# Designing a minibinder for a Sporosarcina DUF2507 domain-containing protein

Target sequence: MAHDSTTEPTRFGYELLRDHVIPGILGKHEEDILYWAGKDIARKFPLYSIDEIPEFFKEAGWGKLVISSTGKEETDYLLTERIISPATRESVRLESGFLAQQYQIANGCLTECYGSRNEETGEMILQVRWDETYEIDN

Starting binder: SPNDNYLAPDDRRVLKLFLEVGKEHLAKGKKNGVSEKIIKKAEEEIKKLEKTIKENKKVDVDAVIKSILAAILALMQ

The two are predicted to dock like this:
């Protein structure tokens, strides 16, 4: 059957994959594997610039990504409009791995990304941190 | 470069995680009575993954993950 362009993946279908199928396969190692997988996606879908990351998040169904602050060795993002199961999914390891790797590619420096929830707003915060003294030979 | 012959640290780490996942599903499959053919194939794949991790040589990581994942999915019958 030809793909129906008016038919989109359902929220429930996405939840089944992210919240049930993937965790069922990966078990207690899910978050660490997903961090690697996010980095692997960034290597397979390299962006021209970090400015393209918010559009990638939108197209991937990862949510709306907006810069909240920037610094010499850091950028913080707010992540909203996530596809969420009835129980709020806390993990953003896939998304964090993608951010870390895109920044590492762009800056040439060892980069990590950490996720946390703003308890007052419920928004996820993604904190990208790099070390300009630790160059990566990409 | 000297590092071109070795697994990247992140890659080696994820392969170790998949090894643990594979071992966990192997144990479950044995307990749940998964066929001996599937069990033996999964054991072969786990041994190959152990060797890859031990040797620490550059490999096609995606292909290695696909192999162990196929075994894991078969164990989940």
């Amino acid at each position: 059957m030809a793909h129906d362009s008016t038919t989109e993946p359902t929220r429930f279908g996405y939840e089944l994959l992210r919240d049930h199928v993937i965790p069922g396969i990966l078990g207690k190692h899910e978050e660490d594997i997903l961090y690697w997988a996010g980095k692997d996606i960034a290597r397979k879908f390299p962006l021209y610039s970090i400015d393209e990351i918010p559009e990638f998040f939108k197209e991937a169904g990862w949510g709306k990504l907006v810069i909240s602050s920037t610094g010499k060795e850091e950028t913080d993002y707010l992540l909203t409009e996530r596809i969420i199961s009835p129980a709020t999914r806390e993990s953003v390891r896939l998304e964090s791995g993608f951010l870390a790797q895109q920044y590492q590619i762009a800056n040439g420096c060892l980069t990590e990304c950490y996720g946390s929830r703003n308890e007052e707003t419920g928004e996820m915060i993604l904190q990208v941190r790099w070390d300009e003294t630790y160059e990566i030979d990409n | 470069s000297p590092n071109d012959n070795y697994l990247a640290p992140d890659d080696r780490r994820v392969l170790k995680l998949f090894l643990e996942v594979g071992k966990e599903h192997l144990a479950k499959g044995k307990k749940n009575g998964v066929s001996e053919k599937i069990i033996k194939k999964a054991e072969e794949e786990i041994k190959k993954l152990e060797k890859t991790i031990k040797e620490n040589k550059k490999v096609d990581v995606d292909a290695v993950i696909k192999s162990i994942l196929a075994a894991i999915l078969a164990l989940m019958q």

All structures and binding outcomes here come from computer prediction, with none measured in a laboratory.

## The first helix and the target's charges

What does D10E+E20D do to the starting binder?

Result: Predicted binding is improved, and this variant becomes the incumbent. On the binder's first helix, the longer E10 keeps the salt bridge to target K39 and also reaches R43. D20 stays against target H29, adding a hydrogen bond to it and a salt bridge to K28. Either substitution could account for the gain.

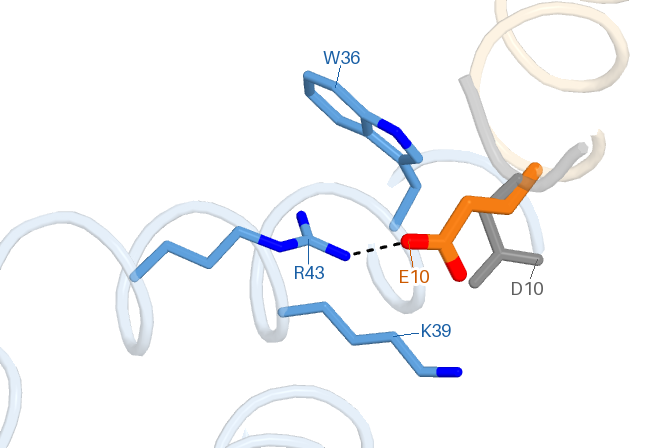
D10E near target W36, K39 and R43, with the old side chain gray, the new one orange and target residues blue. Throughout, dashed lines are the polar contacts of just the one model drawn; the discussion ignores those that don't recur across predictions.

How does L17S+E24Y+D62F compare with the incumbent?

Result: Predicted binding is far weaker. The variant cannot be placed reliably, so any explanation rests on the old contacts. Serine probably covers less of target H29, D32 and I33 than leucine, while the aromatic replacements cannot form salt bridges with target K28 and K44.

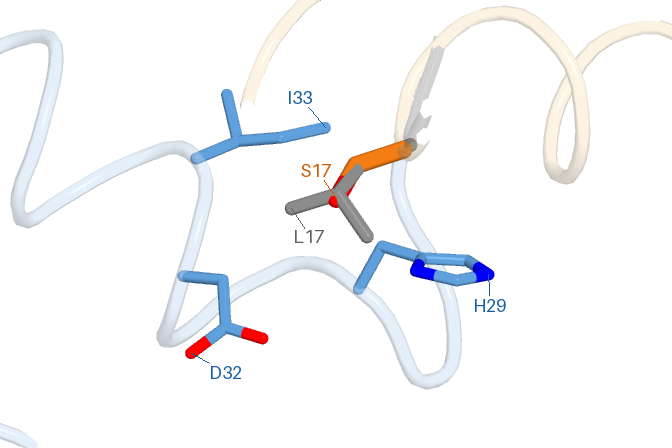
L17S beside target H29, D32 and I33.

What happens with E10K+E24P?

Result: Predicted affinity falls sharply, leaving the binding position uncertain. Lysine puts a positive charge where glutamate paired with target K39 and R43. Proline removes the acid facing target K28 and may distort the first helix.

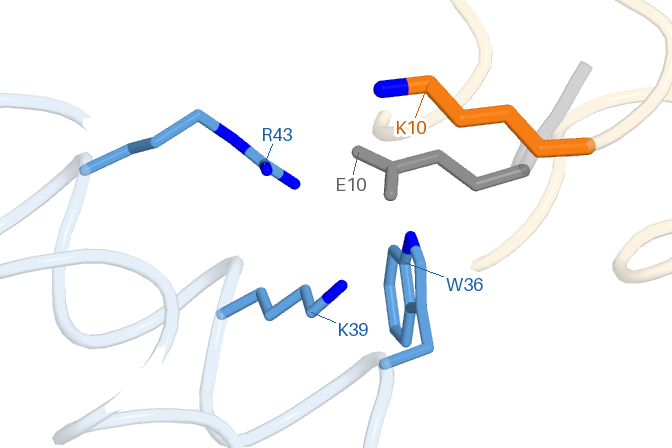
E10K with target W36, K39 and R43.

## The hydrophobic face of the first and third helices

What is the effect of F18I+I72M?

Result: The variant comes out behind in the prediction. Binder position 18 still meets target I33, and position 72, on the third helix, still only grazes target I25. These contacts leave the loss unexplained, though isoleucine may fill less space than phenylalanine.

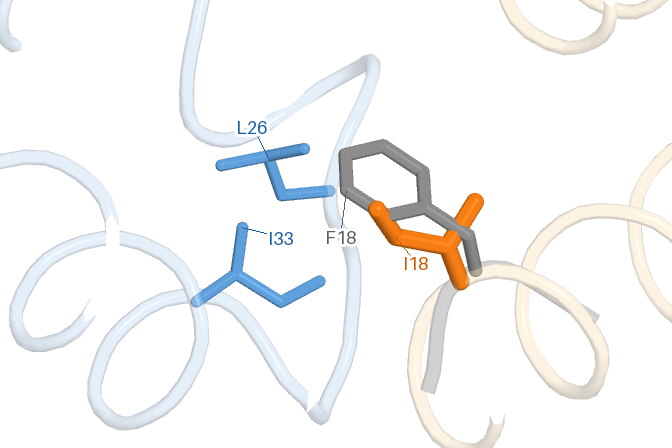
F18I near target L26 and I33.

How does R13K+F18Q+V21S fare?

Result: Predicted binding is greatly reduced, and no dependable arrangement emerges. In the incumbent, R13 pairs with target D32, F18 rests on target I33, and V21 meets target L26 and H29. Lysine preserves the charge, so lost hydrophobic surface at 18 and 21 seems the likelier cause.

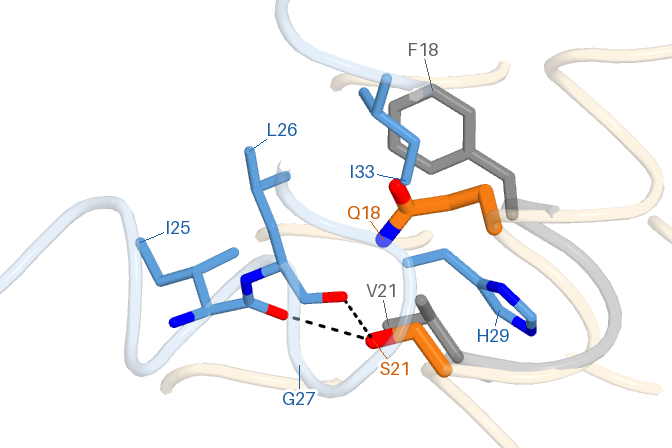
V21S and F18Q with target I25, L26, G27, H29 and I33.

And the all-hydrophobic combination F18L+V61A+I72V?

Result: It is predicted to be very harmful. Binder L18 still touches target I33 and V72 still skims target I25, but A61, on the third helix, loses its hold on target W36. Shrinking all three side chains probably loosens the fit.

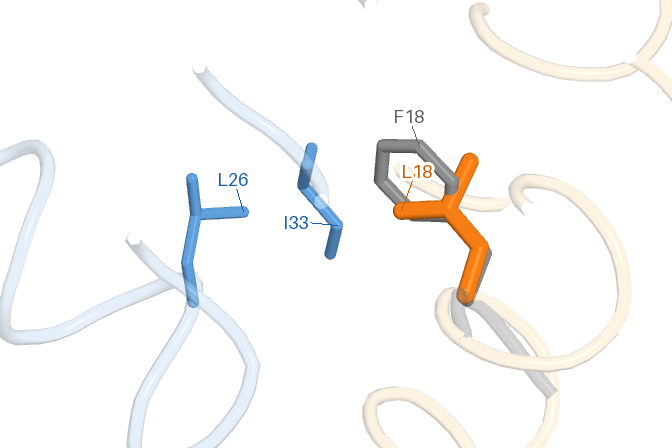
F18L beside target L26 and I33.

Where does I46L+V61I land?

Result: Predicted binding is stronger, making this the incumbent, with E10 and D20 retained. Binder position 46, on the second helix, has no lasting target contact either way. I61 lies against target W36 as valine did, and its extra carbon may cover the ring better, although an indirect contribution from L46 remains possible.

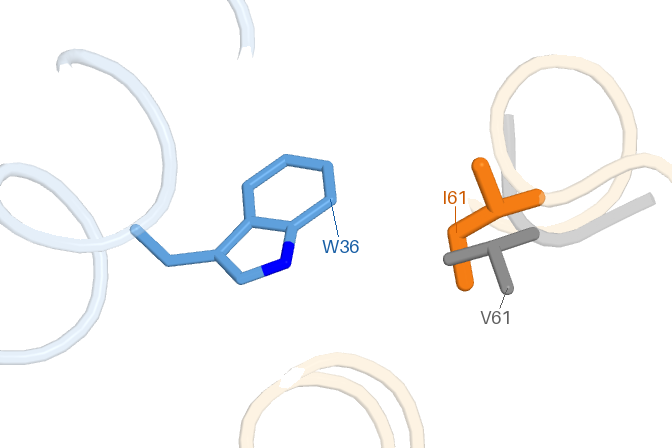
V61I against target W36.

## Around target K28, H29 and I33

What follows from D20E+K37E+K58P?

Result: Predicted binding is essentially unchanged, so the incumbent stays. Binder E20 remains against target H29 but loses the hydrogen bond and the salt bridge to target K28. Positions 37 (second helix) and 58 (a loop) make no persistent target contact. The lost bonds may matter little, unless the other substitutions compensate.

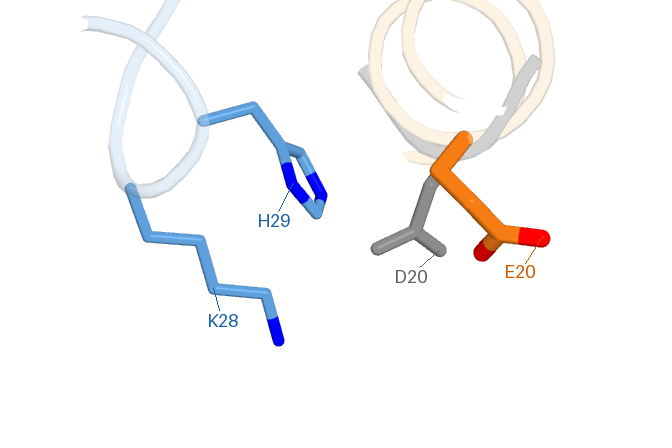
D20E near target K28 and H29.

What about V14K+D20E?

Result: Predicted affinity drops steeply, and the binder's placement becomes unreliable. Since D20E was tolerated in the previous variant, suspicion falls on V14K. Valine sits against target I33 and W36, a nonpolar patch where burying a charge should be costly.

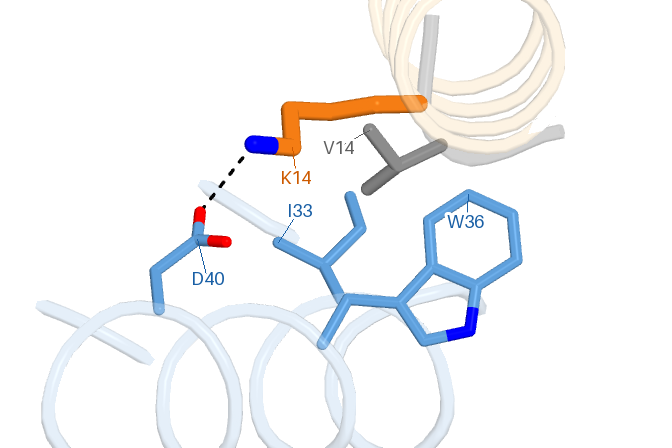
V14K with target I33, W36 and D40.

How does L17Y+E24Q perform?

Result: It comes out far behind in the prediction, without a trustworthy binding position. Tyrosine may be too bulky for leucine's place among target H29, D32 and I33, and neutral glutamine cannot keep the salt bridge to target K28.

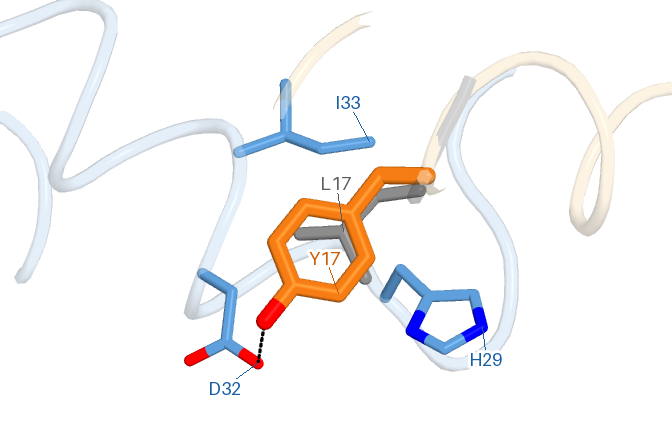
L17Y among target H29, D32 and I33.

What does R13E+V21Q+E24D bring?

Result: Predicted affinity rises, and all three substitutions enter the incumbent. Binder Q21 keeps contact with target L26, trades H29 for G27, and hydrogen-bonds to the backbone of K28. Its long side chain with a polar tip seems suited to this exposed loop. D24 preserves the salt bridge to target K28. Binder R13 no longer pairs steadily with target D32 in the preceding incumbent, and E13 makes no stable contact either. The new hydrogen bond is a plausible contributor, but no variant isolates it.

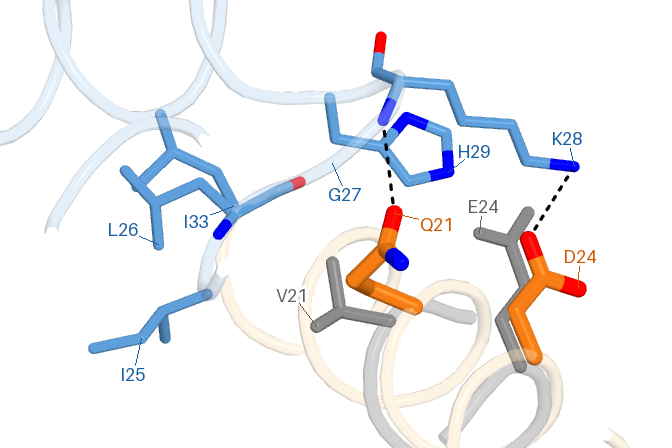
V21Q and E24D with target I25, L26, G27, K28, H29 and I33.

What comes of F18Y+D24E+I72V?

Result: Predicted binding is much weaker. Binder F18 now touches both L26 and I33 on the target, whereas Y18 meets only I33. E24 keeps the salt bridge to target K28, and V72 remains marginal at target I25. The tyrosine hydroxyl may suit this nonpolar spot poorly, though V72 could also disturb the binder's own packing.

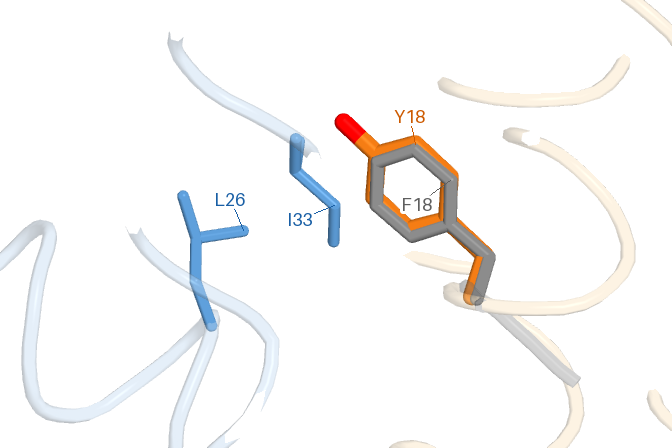
F18Y near target L26 and I33.

## Target I25 and the rest of the contact surface

How does L17N+I72L measure up?

Result: The pair is predicted to be severely harmful, and the complex is too uncertain to interpret. Binder I72 only brushed target I25, so the likelier problem is polar asparagine replacing leucine against target H29, D32 and I33.

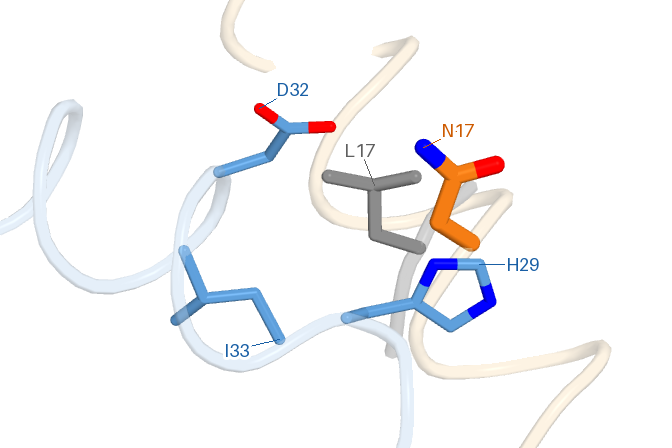
L17N, overlaid on the incumbent's pose, with target H29, D32 and I33.

What is the outcome of F18H+D20E+L73R?

Result: Predicted binding is heavily reduced, with no reliable placement. Histidine brings polarity to the contact with target L26 and I33, while arginine replaces the third-helix leucine resting on target I25. Either seems more damaging than the previously tolerated D20E.

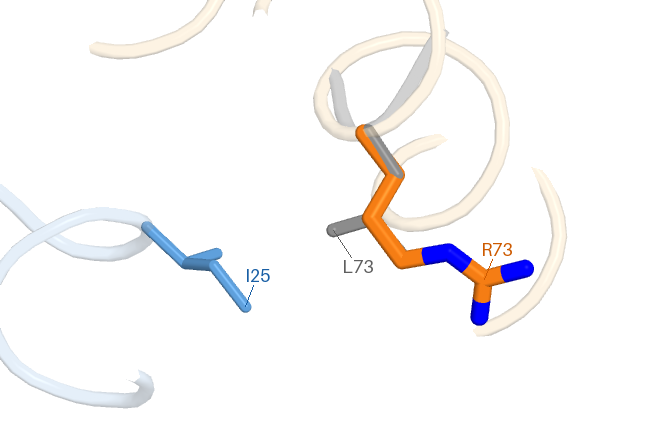
L73R beside target I25, with the variant superimposed on the incumbent's pose.

And F18K+L73V?

Result: Predicted affinity plunges, and the binding position is again unresolved. Lysine brings charge toward target L26 and I33, and valine may be too short to reach target I25. Their separate effects are unknown.

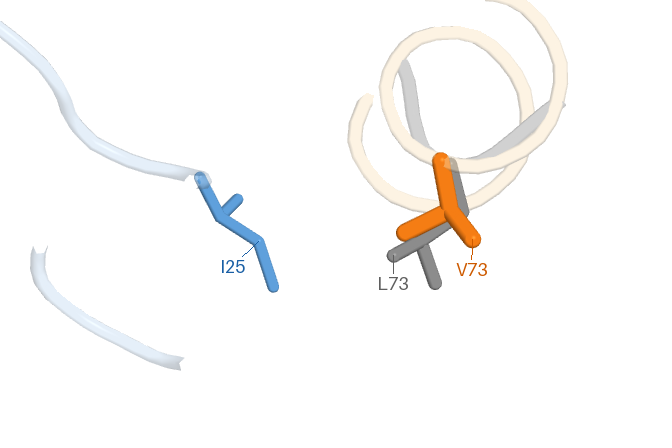
L73V near target I25, shown in the incumbent's pose.

What happens with L17K+I61T+I72Y?

Result: The variant falls far behind in the prediction. Binder K17 retains leucine's neighbors and even gains a salt bridge to target D32. T61 still touches target W36, and Y72 only skims target I25. The contacts do not explain the loss, but greater polarity at 17 and 61 may cost more than the salt bridge returns.

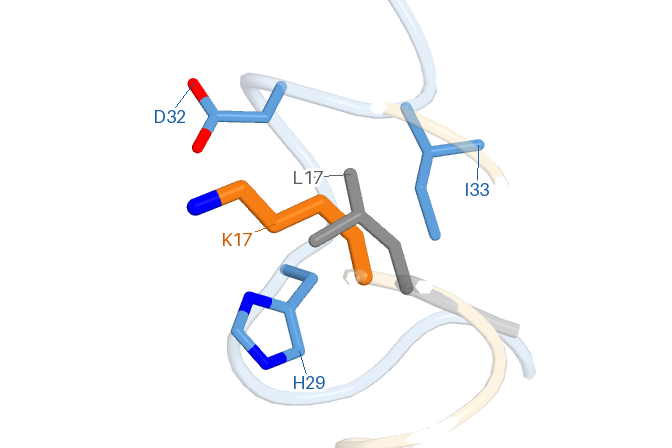
L17K with target H29, D32 and I33.

How does E10Q+D20E compare?

Result: Predicted binding is far weaker. Binder Q10 lies against target W36 and loses the salt bridges to K39 and R43. This time E20 keeps the aspartate's interactions with target K28 and H29, which points to the missing charge at position 10.

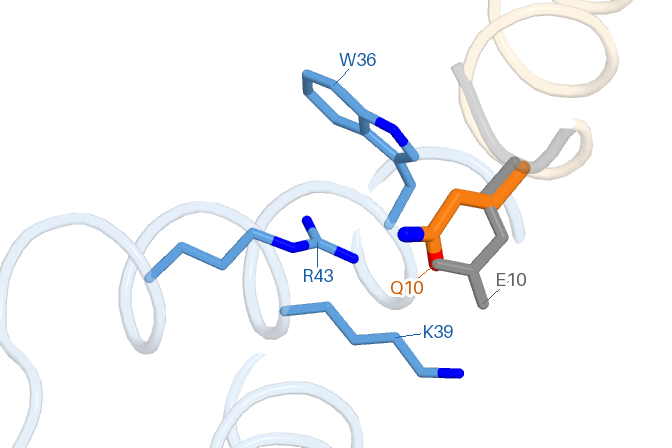
E10Q near target W36, K39 and R43.

## What this target wants from a binder

The best design carries D10E+R13E+E20D+V21Q+E24D+I46L+V61I, and its predicted binding is far stronger than the starting binder's, with a confidently modelled interface.

Final binder: SPNDNYLAPEDREVLKLFLDQGKDHLAKGKKNGVSEKIIKKAEEELKKLEKTIKENKKVDIDAVIKSILAAILALMQ

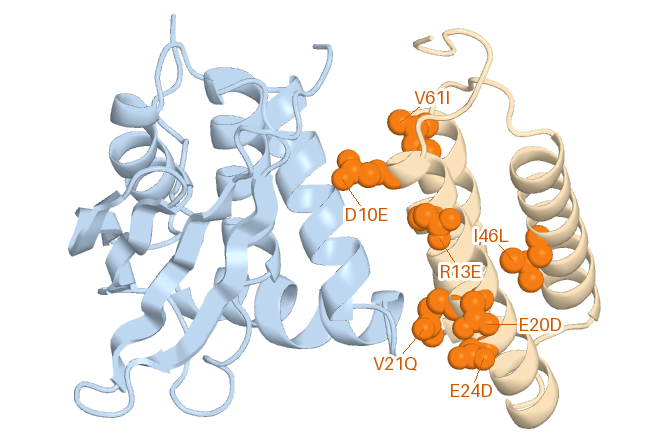
The final complex, with the target pale blue, the binder pale orange and side chains that differ from the start as orange spheres.

The predictions favor a hydrophobic center: binder V14 against target I33 and W36, L17 against H29, D32 and I33, and F18 against L26 and I33. On the third helix, binder I61 and I65 cover target W36, while L73 and M76 cover target I25.

Around that center, they favor acids facing the target's positive charges: binder E10 for K39 and R43, and D20 and D24 for K28, with glutamate apparently tolerable at 20. Binder D62 pairs with target K44 despite lying near D40. Hydrogen bonds complete the interface, from binder D11 to target W36, and from binder Q21 and H25 to the backbone of target K28 and I25, respectively.

The predictions argue against removing the negative charge at binder position 10 or 24, replacing L17 or F18, putting charge at 14 or 73, and using a small or polar residue at 61. Every variant combines substitutions, so these preferences are inferred from patterns across variants.